The target is a PIN domain-containing protein from Candidatus Gottesmanbacteria. The site is a mostly helical surface that mixes hydrophobic side chains with polar and charged ones, and the binder is a nanobody, numbered sequentially along its chain.

Target sequence: MALYVLDSFALLAFLQKESGSGRVNDLLEKARKKQATVLFSEISLGEVYYILIRALGLEEANVMLAHILALPMTMTPVVRDSVLMAAQYKARGAISYADCFVVALAVAEHATVVTGDREFTAFEKDVDILWIDAP

Starting nanobody: QVQLVESGGGLVQAGGSLRLSCAASGSILSSYLMGWYRQAPGKQRDFLAVILDVGSGLYADSVKGRFTISRDNAKNTAYLQMNSLKVEDTAVYYCAAIDILDDISRYWGQGTQVTVSS

Backbone model:
Amino acid sequence: MALYVLDSFALLAFLQKESGSGRVNDLLEKARKKQATVLFSEISLGEVYYILIRALGLEEANVMLAHILALPMTMTPVVRDSVLMAAQYKARGAISYADCFVVALAVAEHATVVTGDREFTAFEKDVDILWIDAP
Amino acid sequence: QVQLVESGGGLVQAGGSLRLSCAASGSILSSYLMGWYRQAPGKQRDFLAVILDVGSGLYADSVKGRFTISRDNAKNTAYLQMNSLKVEDTAVYYCAAIDILDDISRYWGQGTQVTVSS
Repeated sequence: MALYVLDSFALLAFLQKESGSGRVNDLLEKARKKQATVLFSEISLGEVYYILIRALGLEEANVMLAHILALPMTMTPVVRDSVLMAAQYKARGAISYADCFVVALAVAEHATVVTGDREFTAFEKDVDILWIDAP
Repeated sequence: QVQLVESGGGLVQAGGSLRLSCAASGSILSSYLMGWYRQAPGKQRDFLAVILDVGSGLYADSVKGRFTISRDNAKNTAYLQMNSLKVEDTAVYYCAAIDILDDISRYWGQGTQVTVSS
């Protein structure tokens, strides 16, 4: 069974239904059928949440959060080992700390990162990446 | 960049129905998070509804159960079906295309007036 980690960008793209969101939808359908496992870091959940608050307001973001938590994803809690691994990736360069948690989770779980955020090209030697859009 | 044009506003009696349309050009509407807002005189622009996916939406409490947002991707158009209209619904109605992927950007239509008479 294949393991995937969505970043915040991939989930936001799915919610917005833009080009490439079809790949996220296909993965979520496979996860619903237990044909794949889709992981999502709680750091990424927090990032999606604050973006939705800014876009819609708190009450509406909470309703959307309920929809997100009902998706066939496995929420991954933040533990010390993941924090320290993410910090090691953060020390390597100018990428967001949140993205470093995605990479750390993907490395630890031997999972493929699912993203459209080109910042992840910095990690192509560390993790497999499934791009949700064509270059 | 996306350009949005609202239509379908007008005068309607309380309890009546109206369907607003938001035609998009310059870009594909399904590339954005689509929403409807309104602004009554002297008030701030209020959120009404946003599309979550085809046939689904998130609504402000004041319109939940009375308004339905939808999108027809073949026509590059979004809709707001407004039922059981109240005098308090009188406002200029705006559609918005919202990009939430990098920075939050909102592209607005010109607005369409809805007037609900008692």

Every structure and effect described here comes from a computer prediction, not from a measurement. Each round mutates the baseline, meaning the best design so far.

## Round 1

Before we order serine 31 to tyrosine, leucine 58 to arginine and leucine 101 to tyrosine, tell me: do they hurt binding? Yes, predicted binding suffers.

In the baseline, the backbone of binder Ser31 hydrogen-bonds to target Gln16, binder Leu58 lies against target Glu60 and Val63, and binder Leu101 meets target Phe9, Leu12, Ala13 and Gln16. The larger replacements may crowd these spots, but the variant has no reliable pose to check.

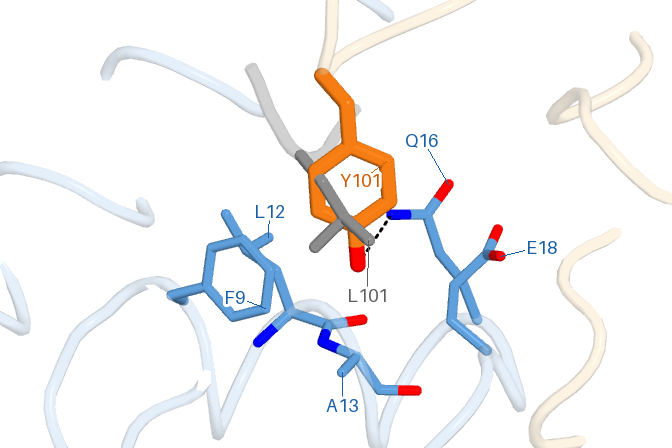
Leucine 101 to tyrosine near target Phe9, Leu12, Ala13 and Gln16, with the old side chain gray, the new one orange and the target blue. These views use one predicted model apiece and draw its polar contacts as dashes; the discussion ignores those that don't recur across predictions.

## Round 2

With serine 31 to glycine and leucine 33 to alanine, is the nanobody a stronger binder or a weaker one? A much weaker one, by prediction.

Both CDR1 residues contact target Gln16 in the baseline. Trimming them may cost packing and loosen the loop, though the model cannot place this variant with confidence.

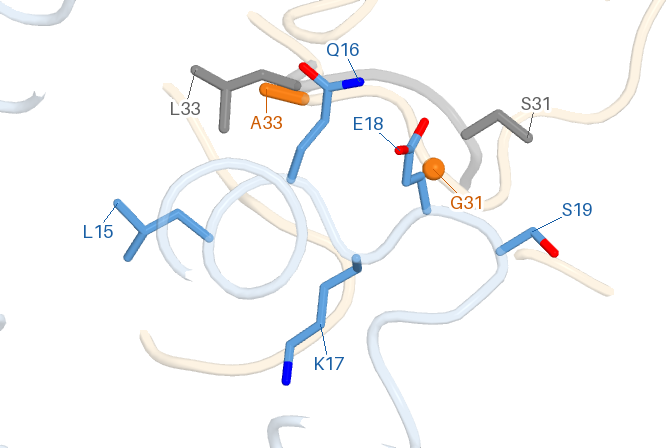
Serine 31 to glycine and leucine 33 to alanine, overlaid on the baseline pose near target Leu15, Gln16 and Lys17.

## Round 3

Is binding lost with leucine 33 to phenylalanine and arginine 106 to lysine? Yes, it is predicted to decline.

Binder Leu33 rests on target Gln16, while Arg106 in CDR3 hydrogen-bonds to the backbone of target Arg54 and Ala55. Lysine keeps the charge but lacks arginine's broad hydrogen-bonding group. No dependable pose emerges, and we cannot divide the blame.

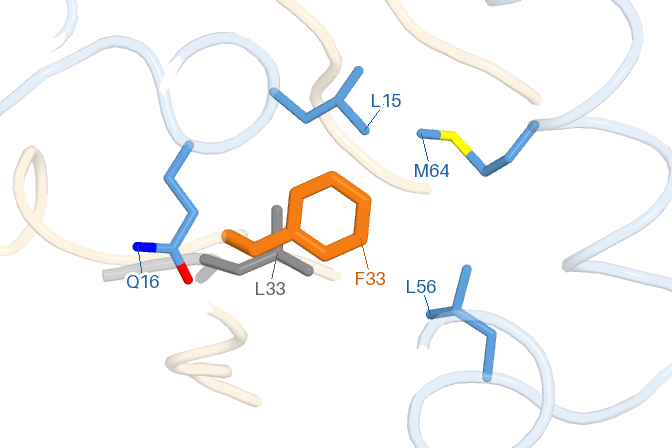
Leucine 33 to phenylalanine beside target Leu15, Gln16, Leu56 and Met64.

## Round 4

Before ordering aspartate 102 to histidine, should we expect it to hurt binding? No, it is predicted to help, and it joins the baseline.

Asp102 in CDR3 has no consistent partner, whereas histidine hydrogen-bonds to target Glu18. Removing a negative charge near that glutamate plausibly helps too. In the binder's framework, Tyr37 now hydrogen-bonds to target Glu60 and Phe47 reaches target Val63.

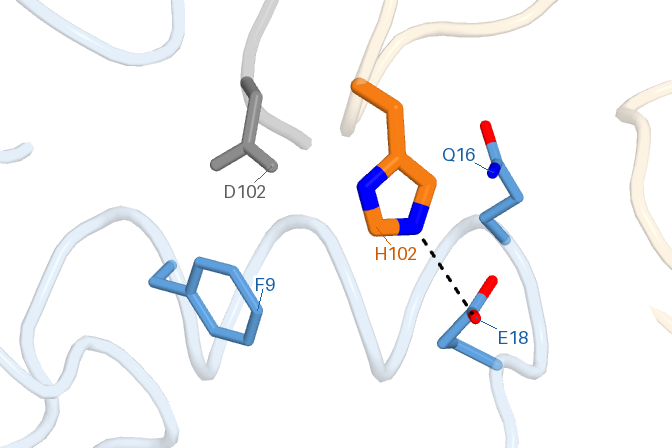
Aspartate 102 to histidine with target Phe9, Gln16 and Glu18.

## Round 5

Does leucine 33 to phenylalanine, on its own, make a stronger binder or a weaker one? The prediction is a weaker one.

The ring keeps leucine's contact with target Gln16 and adds Leu15. Yet binder Tyr37, Phe47 and Leu52 lose packing against target Glu60, Val63 and His67, respectively. The extra bulk may prop the surfaces apart.

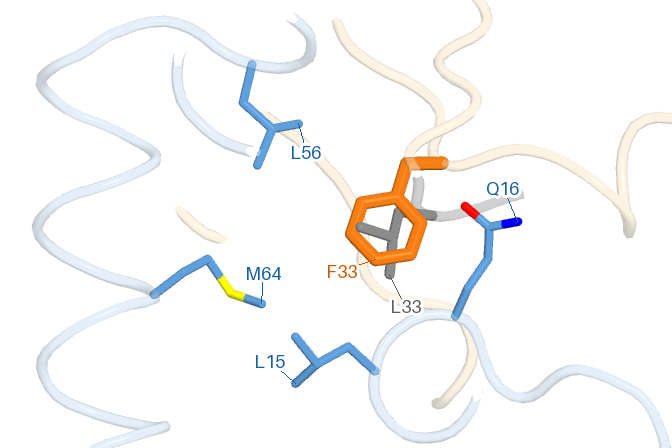
Leucine 33 to phenylalanine among target Leu15, Gln16, Leu56 and Met64.

## Round 6

Is binding lost with valine 50 to serine, isoleucine 100 to threonine and leucine 101 to isoleucine? Yes, computed binding falls sharply.

Binder Val50 only grazes target Met64, but Ile100 and Leu101 together cover a largely hydrophobic patch including target Phe9, Leu12, Ala13, Leu15 and Leu52. Added polarity and altered branching may spoil that fit, although the variant's placement is too uncertain to tell.

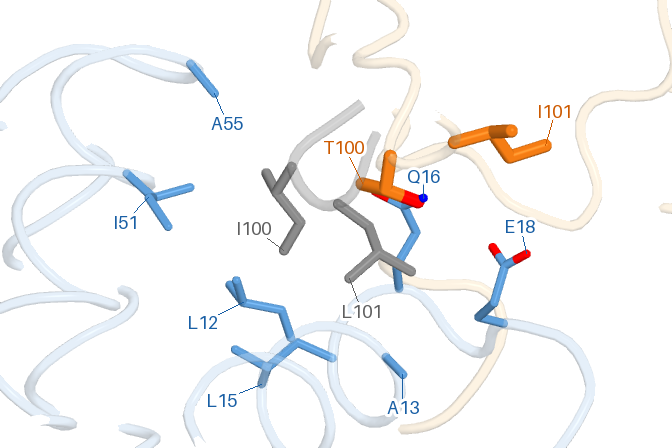
Isoleucine 100 to threonine and leucine 101 to isoleucine, overlaid on the baseline pose near target Leu12, Ala13 and Gln16.

## Round 7

Before leucine 52 to phenylalanine and isoleucine 98 to threonine go on order, do they hurt binding? No, they help in the model, and both enter the baseline.

Binder residue 52, in CDR2, trades target Met64 for Phe14 while keeping His67. Thr98 in CDR3 touches target Ala55 and Leu56, just as isoleucine does. Binder Leu33 gains target Leu56, but binder Asp53 loses its salt bridge to target Lys17. These exchanges alone do not tell us which mutation helps.

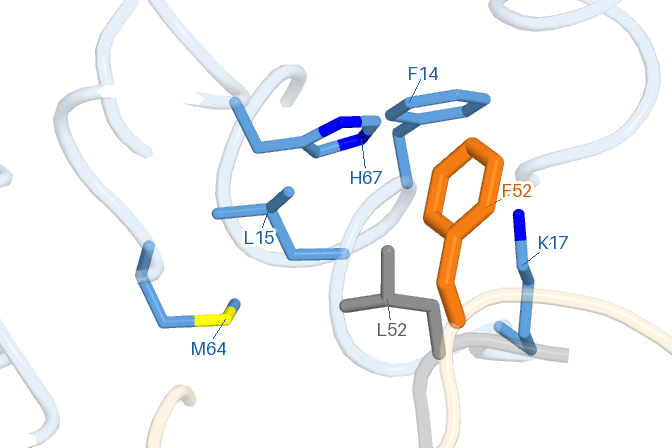
Leucine 52 to phenylalanine near target Phe14, Met64 and His67.

## Round 8

Which describes phenylalanine 52 to leucine, a stronger binder or a weaker one? A stronger one, by prediction, and it becomes the baseline.

Leucine gives up target Phe14 and keeps His67, so the contacts do not explain the gain. But this design differs from that of round 4 only by binder Thr98, which therefore earns the credit for round 7.

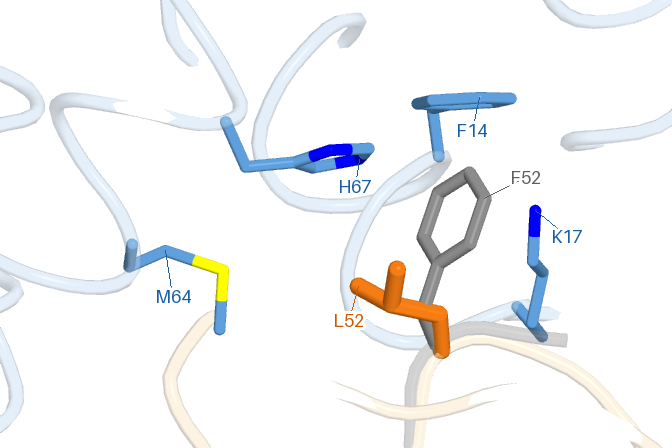
Phenylalanine 52 to leucine near target Phe14, Met64 and His67.

## Round 9

Is binding lost with aspartate 103 to glycine? No, predicted binding is preserved, and the baseline stands.

Neither residue holds a lasting contact from this CDR3 position. Binder Ile104 gains target Arg54, while binder Thr98 loses target Ala55 and binder His102 loses its bond to target Glu18. That bond appears dispensable.

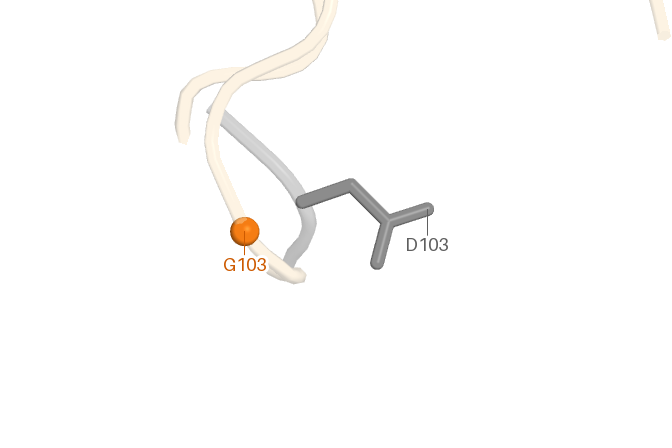
Aspartate 103 to glycine, with no target residue close enough to draw.

## Round 10

Before we order leucine 58 to glutamine and arginine 106 to serine, do they hurt binding? Yes, modelled binding suffers.

At binder position 58, glutamine keeps target Val63 and His67 but drops Met64. Binder Arg106 by now lies on target Leu56 and forms a salt bridge with Glu60, whereas the short, uncharged serine merely brushes Ala55. Either loss could matter.

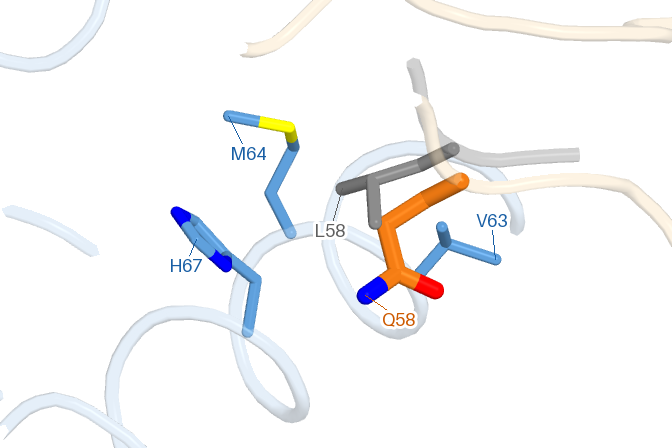
Leucine 58 to glutamine against target Val63, Met64 and His67.

## Round 11

Do leucine 33 to alanine and leucine 101 to methionine give a stronger binder or a weaker one? A far weaker one is predicted.

Binder Met101 retains leucine's partners, target Phe9, Leu12, Ala13 and Glu18. Binder Ala33, however, no longer reaches target Leu56 and Met64. That vacancy is the likelier cause, though it is not tested alone.

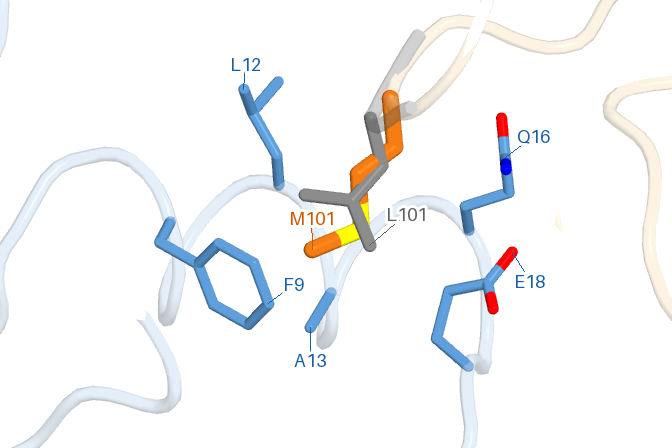
Leucine 101 to methionine beside target Phe9, Leu12, Ala13 and Glu18.

## Round 12

Is binding lost with leucine 33 to asparagine? Yes, predicted binding drops steeply.

Binder Leu33 nestles against target Leu56 and Met64, while asparagine only skims Leu15, Gln16 and Met64. The two are similar in size, so a polar amide probably suits these greasy neighbours poorly. With round 5, this suggests that both size and hydrophobicity matter here.

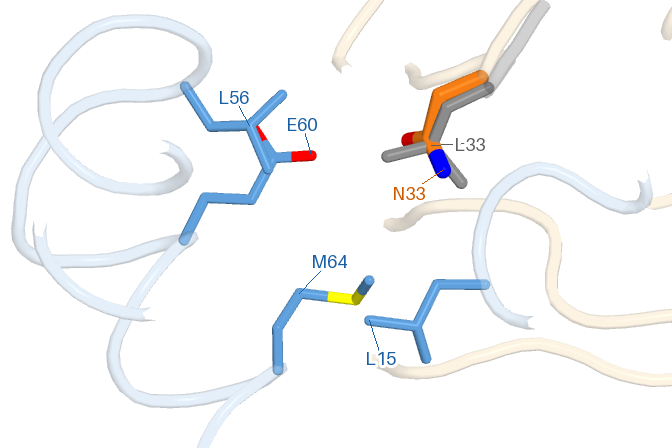
Leucine 33 to asparagine near target Leu15, Leu56 and Met64.

## Round 13

Before ordering serine 31 to glycine, leucine 52 to lysine and tyrosine 59 to histidine, should we expect harm? Yes, computed binding suffers badly.

Binder Gly31 keeps the backbone bond to target Gln16, and binder His59 loses only tyrosine's faint touch on target Val63. Binder residue 52 leaves target His67 to lie along Leu15 and Gln16 and hydrogen-bond to the Phe14 backbone. Burying lysine's charge may cost more than that bond repays, but the three effects are entangled.

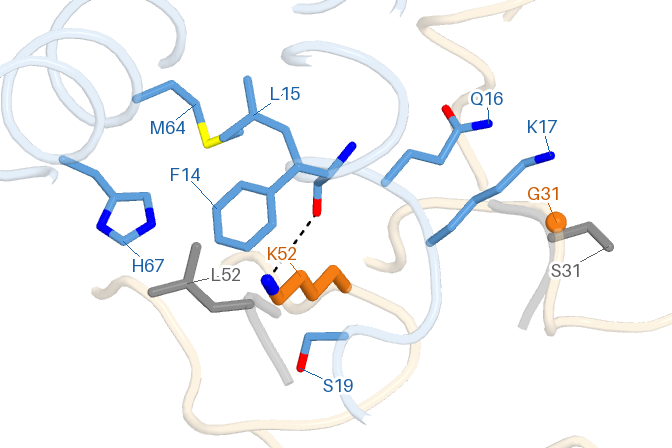
Leucine 52 to lysine and serine 31 to glycine near target Phe14, Leu15, Gln16 and His67.

## Round 14

Is the isoleucine 100 to tyrosine variant a stronger binder or a weaker one? Much weaker, according to the model.

Binder Ile100 fits against target Leu12, Gln16 and Leu52, and its backbone hydrogen-bonds to Gln16. Tyrosine yields no trustworthy pose, perhaps because its long ring overfills this space.

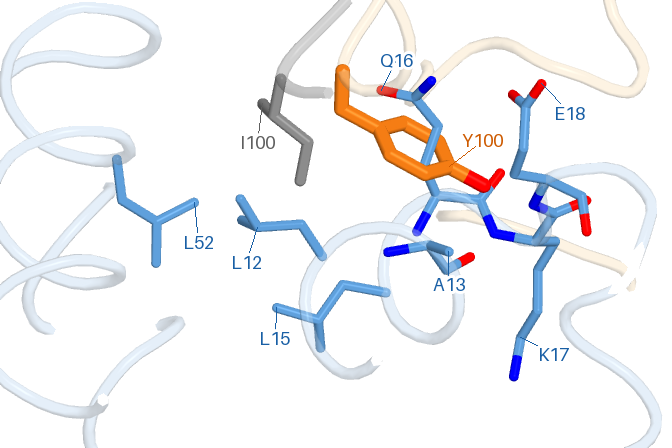
Isoleucine 100 to tyrosine, overlaid on the baseline pose near target Leu12, Gln16 and Leu52.

## Round 15

Is binding lost with aspartate 53 to glycine, valine 54 to asparagine and isoleucine 100 to leucine? No, the prediction is a gain, and all three join the baseline.

In CDR2, Asp53 hardly meets target Lys17, whereas Gly53 makes a backbone-to-backbone hydrogen bond with target Leu15, perhaps because glycine allows a closer approach. Binder Asn54 lightly touches target Phe14, Ser21 and Asn25, where valine has no stable contact. Binder Leu100 shifts its packing from target Gln16 to Ile51, keeping the backbone bond. Binder Ser30 also pairs backbones with target Glu18, as binder His102 lets go of that residue. The credit belongs to the set.

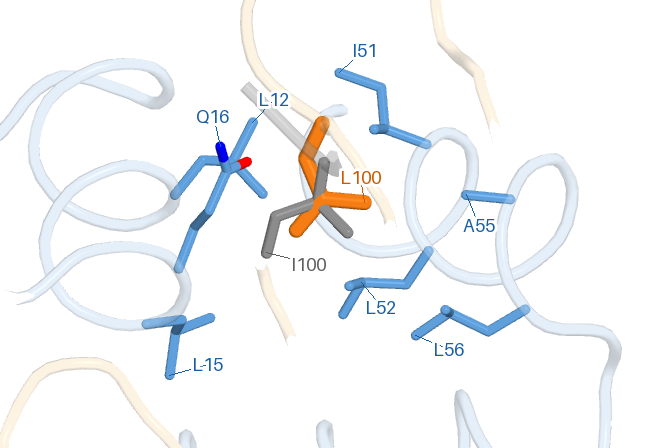
Isoleucine 100 to leucine among target Leu12, Gln16, Ile51 and Leu52.

## Round 16

Before we order leucine 101 to threonine and isoleucine 104 to glutamine, do they hurt binding? No, they are essentially neutral in the prediction, so the baseline stays.

Binder Thr101 still covers target Phe9, Leu12 and Ala13, and swaps packing on Gln16 and Lys17 for hydrogen bonds to them. Binder Gln104 keeps target Ile51 and Ala55 and adds a hydrogen bond to Arg54. The new bonds may offset the lost hydrophobic surface.

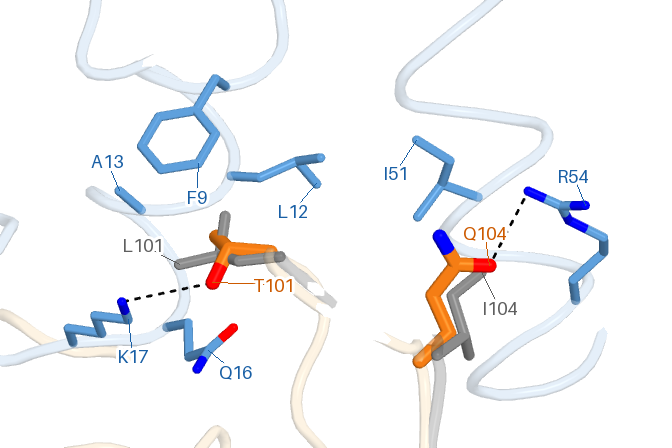
Leucine 101 to threonine and isoleucine 104 to glutamine near target Phe9, Lys17, Ile51 and Arg54.

## Round 17

Do tyrosine 32 to leucine, leucine 33 to arginine and asparagine 54 to tyrosine make a stronger binder or a weaker one? A far weaker one, the model predicts.

Binder residue 32 grazes target Gln16 either way. Binder Arg33 keeps leucine's partners and adds a salt bridge to target Glu60, while binder Tyr54 packs more widely and hydrogen-bonds to target Ser21 and the Gly22 backbone. However, binder Ser30 and Asn73 lose their bonds to target Glu18. Those losses, or a charge beside target Leu56 and Met64, may outweigh the additions.

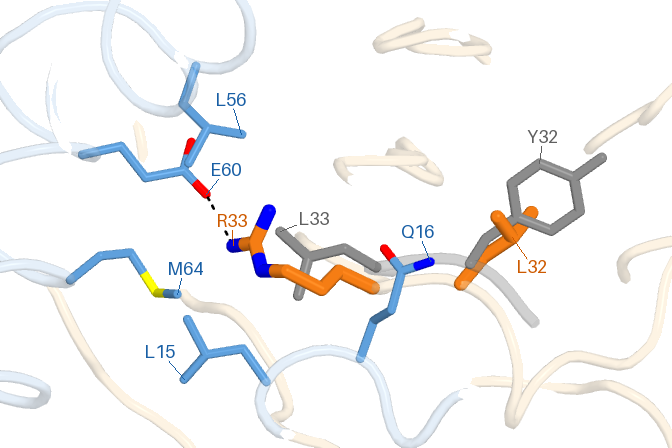
Tyrosine 32 to leucine and leucine 33 to arginine near target Gln16, Leu56, Glu60 and Met64.

## What the target wants

The best design comes from round 15. It carries Gly53, Asn54, Thr98, Leu100 and His102, and is predicted to bind far better than the start, in a confidently modelled pose.

Final nanobody: QVQLVESGGGLVQAGGSLRLSCAASGSILSSYLMGWYRQAPGKQRDFLAVILGNGSGLYADSVKGRFTISRDNAKNTAYLQMNSLKVEDTAVYYCAATDLLHDISRYWGQGTQVTVSS

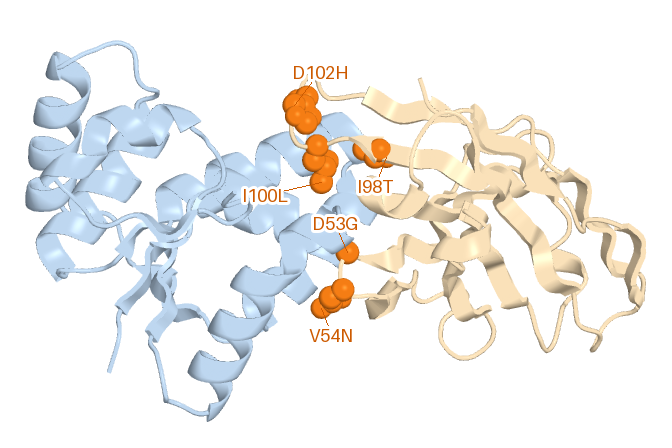
The final complex, with the target pale blue, the binder pale orange and the side chains that differ from the start as orange spheres.

The predictions favor medium-sized aliphatic side chains at the heart of the interface: binder Leu33 on target Leu56 and Met64, binder Leu52 and Leu58 around target Met64 and His67, and binder Leu100 on target Leu12, Ile51 and Leu52. Binder position 101 covers target Phe9, Leu12 and Ala13, and it and position 104 tolerate, as a pair, polar residues that find hydrogen bonds.

Around this core, the favored design bonds to target Leu15, Gln16 and Glu18 through the backbone of binder residues 30, 31, 53 and 100, and engages target Glu60 with binder Tyr37 and Arg106. Threonine outdoes isoleucine at binder position 98, and histidine outdoes aspartate at 102. The predictions argue against aromatic rings at binder positions 33, 52 and 100, against small, polar or charged replacements for Leu33, and against assuming that more contacts mean a better design.